The target is a RidA family protein from Alphaproteobacteria.

Target sequence: MIGKRIFSGHPNEEKVGYARAAVVDGWVFLSGTTGFDPDTKQYPPTVEAQCENAFRNLERALKEAGGSLADLVRVLIFCANESDFEKVAPIIRKHCYAARPTNTLVFAKMVAPHMLVEVEATAKLG

Starting minibinder sequence: GDKFIDDYADSIDDDEDRAAYKWSVAKIFELAKQGKLDEAIKVIREMAAYLGNEELVDYFIKKIN

Predicted complex (target, then binder):
Amino acid sequence: MIGKRIFSGHPNEEKVGYARAAVVDGWVFLSGTTGFDPDTKQYPPTVEAQCENAFRNLERALKEAGGSLADLVRVLIFCANESDFEKVAPIIRKHCYAARPTNTLVFAKMVAPHMLVEVEATAKLG
Amino acid sequence: GDKFIDDYADSIDDDEDRAAYKWSVAKIFELAKQGKLDEAIKVIREMAAYLGNEELVDYFIKKIN
Repeated sequence: MIGKRIFSGHPNEEKVGYARAAVVDGWVFLSGTTGFDPDTKQYPPTVEAQCENAFRNLERALKEAGGSLADLVRVLIFCANESDFEKVAPIIRKHCYAARPTNTLVFAKMVAPHMLVEVEATAKLG
Repeated sequence: GDKFIDDYADSIDDDEDRAAYKWSVAKIFELAKQGKLDEAIKVIREMAAYLGNEELVDYFIKKIN
């Protein structure tokens, strides 16, 4: 197994066989991350709140890898609804502006209706 | 609230699945209150498929009609 694996305890990591992040030669590859709130164990009702949570969850995994959101180099963002771009754009900017990563945002059918936004990321540690 | 809705939520062991159910139920009733029945039915069917419980479809369609 190349590199280190980080797990968040989310049941799907074991069920499907994926990690929250992989750390390889200073690169951090983060799985697609939803707006699930691990403190309340719920999805907030709005895409704005889910987007905030997604970046908070990414940051938590990055800190475990020894980095932060300032180390982001690439994000890929999935949005369920076309009308939500204007709602998430300022939140993406807030969390990404320190690092200015490359960005792809697409509209996509999500796994389930509660998943309004999902963020996949790549970072480079220091 | 509704005893069936609450009892079913309590029966779900997986945190992600229970969160999906709770979010979906709130969205279904919000859409129904807005008169957006086609959208509410879509959420019902997607929730039921995700949770693997077809009986939810009949229950919630009856509830919003």

All structures and outcomes here are computed predictions, not measurements.

Binder Y50 rests against target V111, A112 and H114. What does the substitution Y50F do?

It is predicted to improve binding greatly, giving the best design so far. F50 keeps the same neighbors, suggesting that this largely nonpolar patch suits an aromatic ring better without the hydroxyl.

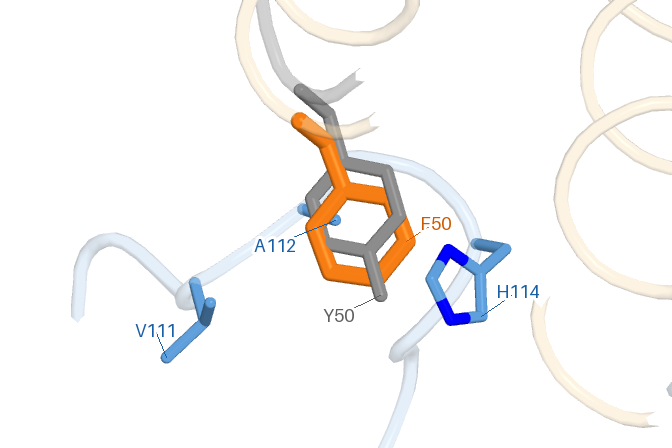
Y50F beside target V111, A112 and H114, with the old side chain gray, the new one orange and target residues blue. Here and below, any dashes link polar atoms that lie close in one sampled model; only those that persist from model to model count as bonds in the text.

Binder D10 has no lasting target contact, while A19 nestles against target F36, Q42 and Y43. How does D10K+A19G fare?

It scores about level with the best design so far and is set aside. G19 only grazes target K41 and Y43, so alanine's methyl group may be dispensable.

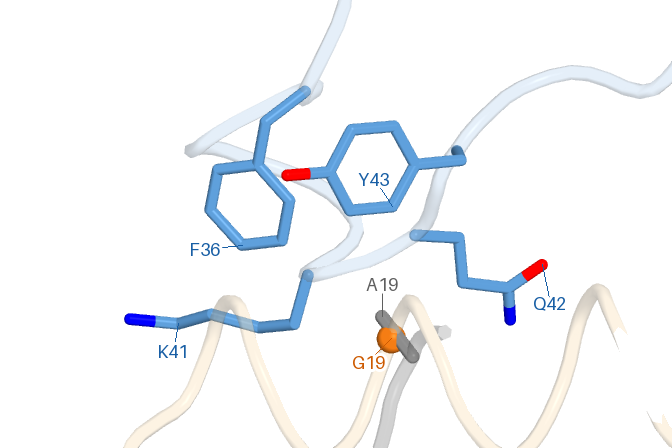
A19G with target F36, K41, Q42 and Y43.

Binder E16 hydrogen-bonds to target H10 and Y43. Binder W23 lies against target Y43, P113, H114 and L116 and hydrogen-bonds to the P44 backbone. What follows from E16A+W23Y?

The pair is predicted to impair binding. A16 touches only target F36, and Y23 meets Y43, P44, P45 and H114. Lost hydrogen bonds at either position could be responsible.

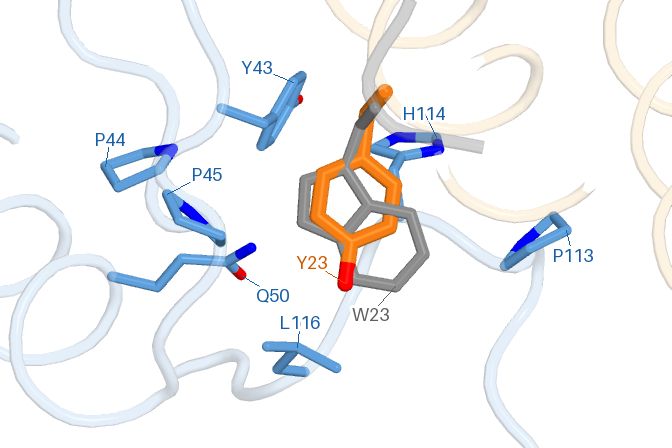
W23Y among target Y43, P44, P45, P113, H114 and L116.

Binder D14, in a loop, touches target P11, and binder V43, in helix 3, touches target P113. What about D14V+V43W?

This variant scores far below the best design so far. Both positions keep their partners, but binder W23 loses target P113, F50 loses V111, and E16 loses its hydrogen bond to Y43. Bulky tryptophan may crowd the interface, though its effect is not isolated.

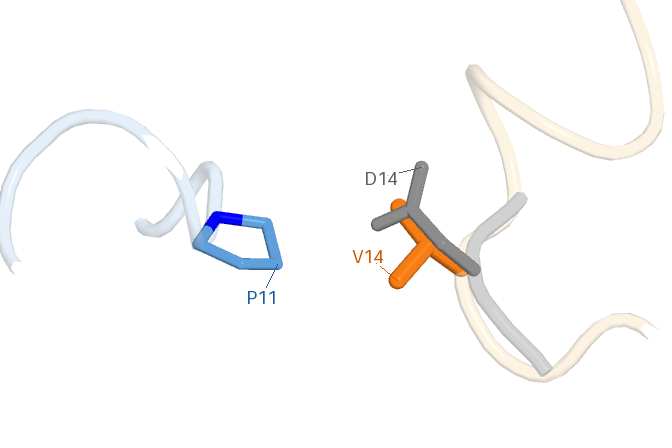
D14V beside target P11.

Binder E46 forms a salt bridge with target K109 and touches P113. With binder D14 against target P11, how does D14E+E46N compare?

It scores below the best design so far. The proline contacts survive, but neutral asparagine loses the salt bridge, a plausible contributor.

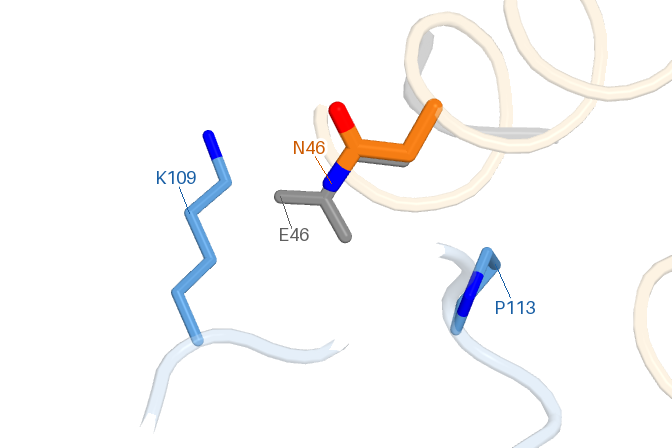
E46N with target K109 and P113.

Binder D6, in helix 1, makes no consistent target contact. Does D6E matter?

It is predicted to impair binding. E6 also stays clear of the target, so the contacts offer no explanation.

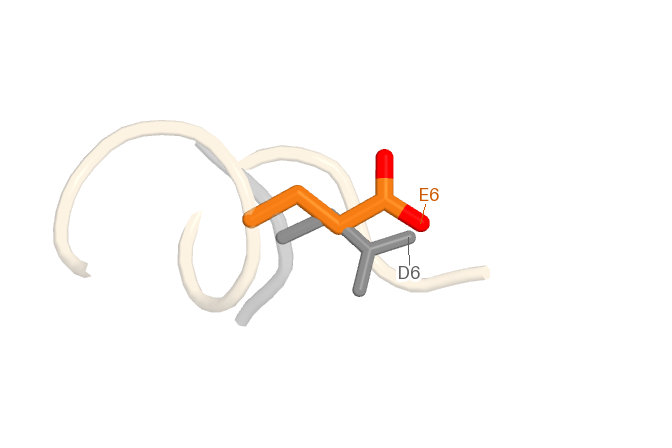
D6E, with no target residue close enough to draw.

Binder A20 sits against target H114, and binder E46 against target K109 and P113. What happens with A20R+E46S?

The variant falls far below the best design so far and cannot be placed reliably on the target. Arginine may not fit in alanine's space, and serine cannot form a salt bridge.

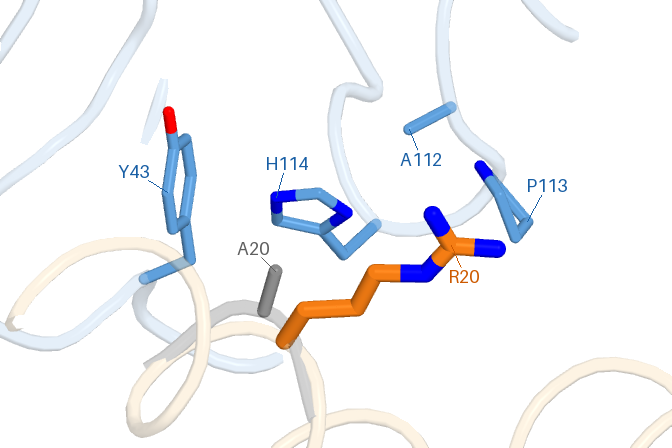
A20R with target Y43, A112, P113 and H114.

What does D14S do alone, where the binder's loop meets target P11?

Predicted binding is essentially unchanged, and D14 stays. Serine only brushes P11, while binder E16 gains a hydrogen bond to target T34 and contact with Y43. The charge at position 14 seems unnecessary.

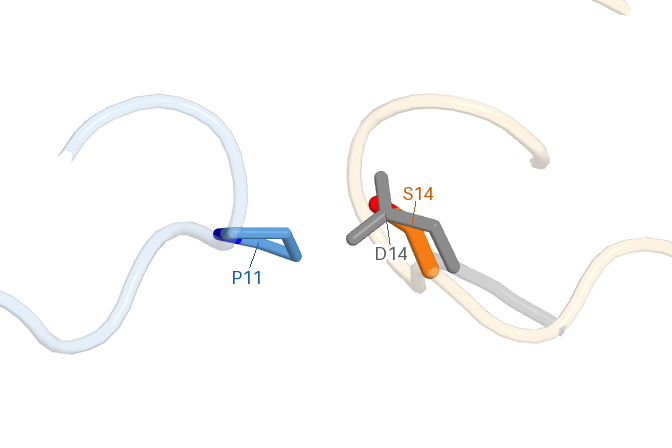
D14S beside target P11.

Binder E16 engages target H10, F36 and Y43, and binder A19 meets target F36, Q42 and Y43. What comes of E16I+A19V?

It is predicted to impair binding severely. The binder shifts: I16 skims target N12, A112 and H114, V19 meets Y43 and H114, and binder D15 loses its salt bridge to target K41. These branched, nonpolar side chains probably fit the original arrangement poorly.

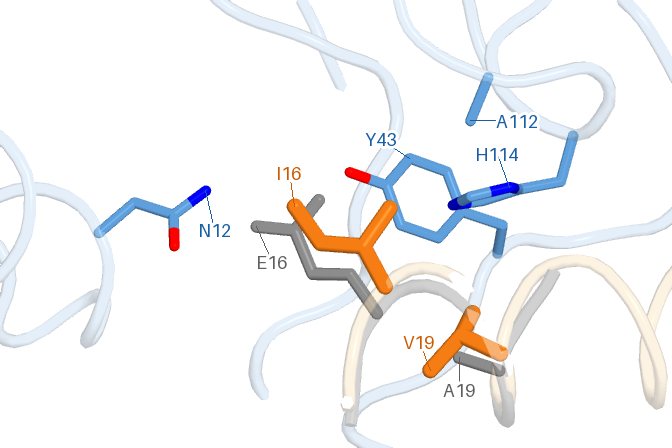
E16I+A19V with target N12, Y43, A112 and H114, the old binder overlaid on the new pose.

Binder V43 contacts target P113, which binder M47 only just reaches. How does V43F+M47F score?

It scores below the best design so far. F43 retains target P113, and F47 grazes P113 and H114. Binder W23 trades P113 for target P45. Both variants enlarging position 43 cost W23 its P113 contact, which suggests crowding.

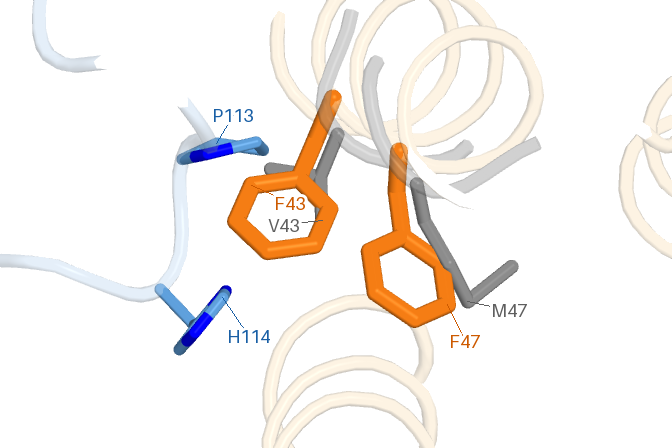
V43F+M47F with target P113 and H114.

Binder A20 and F50 share target H114, and F50 also covers V111 and A112. What is the effect of A20K+F50I?

The pair is predicted to impair binding greatly, leaving no dependable model of the complex. A long, positive residue at 20 may again fit badly, and removing the ring at 50 could also contribute.

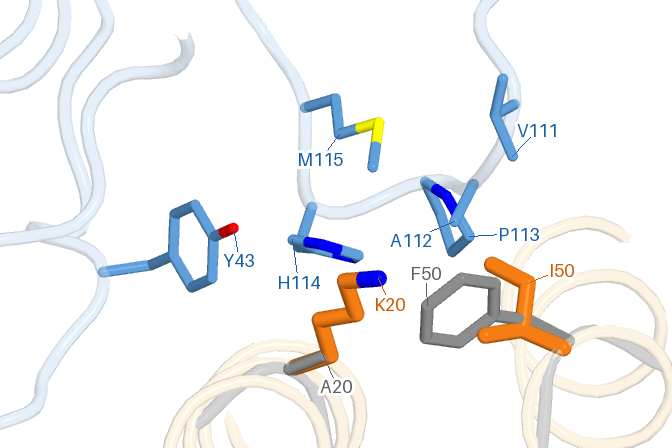
A20K+F50I overlaid on the earlier pose, with target Y43 and V111 through M115.

Binder Q34, in helix 2, has no regular target partner. What does Q34N change?

The variant scores about the same and is not kept. N34 likewise lacks a partner, which probably explains the tolerance.

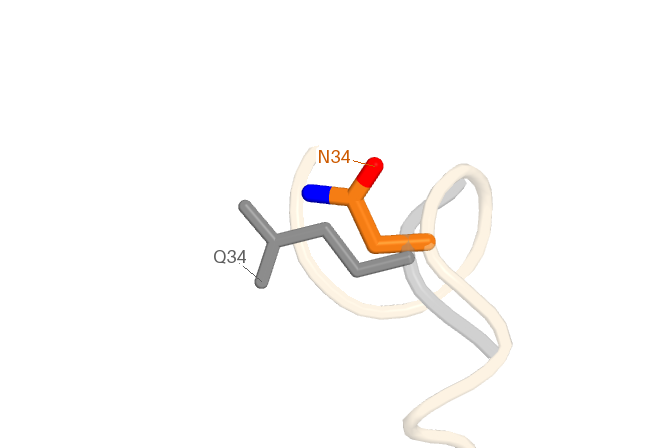
Q34N, with no target residue near enough to show.

Binder E16 hydrogen-bonds to target H10 and Y43, while binder E46 pairs with target K109. Where does E16G+E46L land?

It scores far below the best design so far. G16 scarcely reaches target F36 and Y43, and L46 keeps only P113. The lost polar interactions are a likely cause, and glycine may also loosen helix 2.

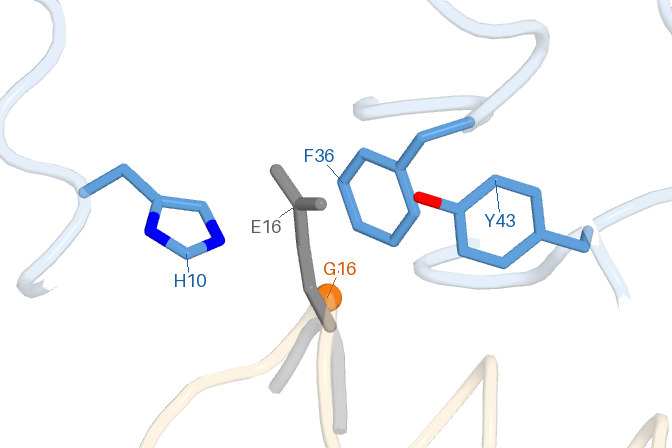
E16G with target H10, F36 and Y43.

Binder D10 lacks a stable target contact, and binder A20 leans on target H114. What results from D10K+A20G?

The pair is predicted to improve binding and joins Y50F in the best design so far. K10 finds no lasting partner, and G20 lightly touches target Y43 and H114. Together with the arginine and lysine variants, this suggests limited room at position 20. However, neither substitution is tested alone, so neither can take the credit.

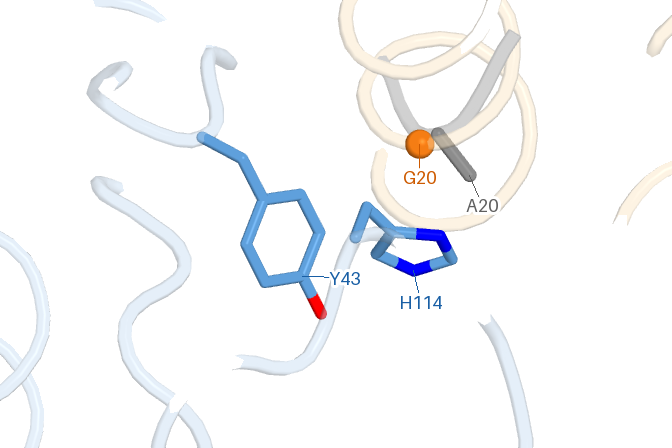
A20G with target Y43 and H114.

Binder D15 forms a salt bridge with target K41, and binder E16 now simply rests against target H10 and F36. How does D15I+E16L perform?

It scores far below the best design so far, and its placement is uncertain. Nonpolar replacements probably suit the target's lysine and histidine less well than the two acids do.

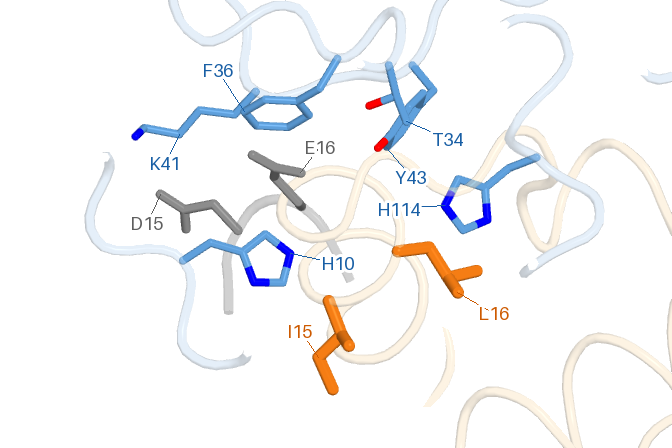
D15I+E16L overlaid on the earlier pose, with target H10, T34, F36, K41, Y43 and H114.

Binder A19 adjoins target F36, Q42 and Y43, while binder W23 spans target Y43, P44, P113, H114 and L116. What does A19W+W23M bring?

It is predicted to impair binding sharply, and no reliable arrangement emerges. Tryptophan may be too large at 19, while methionine cannot reproduce W23's broad ring or its hydrogen bond to the target backbone.

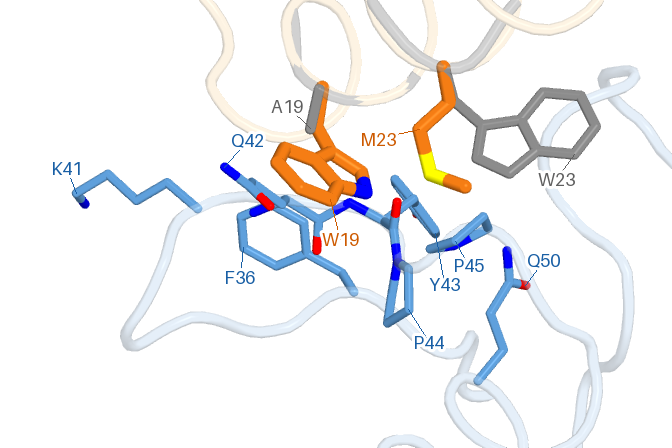
A19W+W23M overlaid on the earlier pose, with target F36 and K41 through P45.

The best design overall carries D10K+A20G+Y50F and scores far above the start, with a confidently predicted interface.

Final sequence: GDKFIDDYAKSIDDDEDRAGYKWSVAKIFELAKQGKLDEAIKVIREMAAFLGNEELVDYFIKKIN

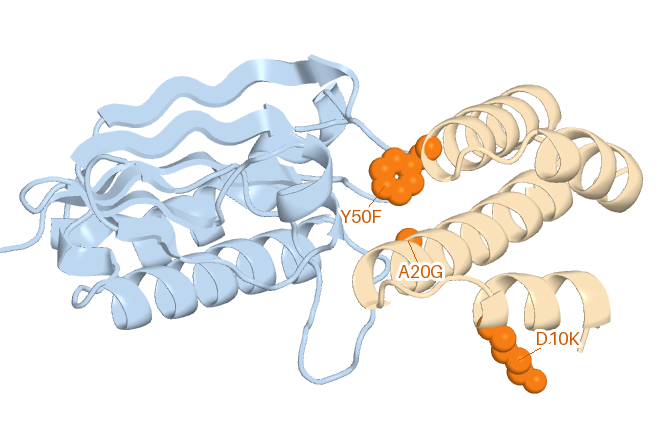
The final complex, with the target pale blue, the binder pale orange and side chains that differ from the start as orange spheres.

The predictions favor a binder with two aromatic anchors. Phenylalanine at 50, the only improvement isolated here, covers target V111, A112, H114 and M115. Tryptophan at 23 lies against target Y43, P113, H114 and L116 and hydrogen-bonds to the P44 backbone.

Around these, they favor small binder residues at 19 and 20, a compact valine at 43, and acids at 15, 16 and 46. Binder D15 pairs with target K41, E16 meets H10 and F36, and E46 meets P113, although the earlier polar bonds of E16 and E46 are absent from the final model.

The predictions disfavor bulk at binder positions 19, 20 and 43, removal of those acids, and loss of either anchor. These cautions rest on paired substitutions, so each position's share remains uncertain.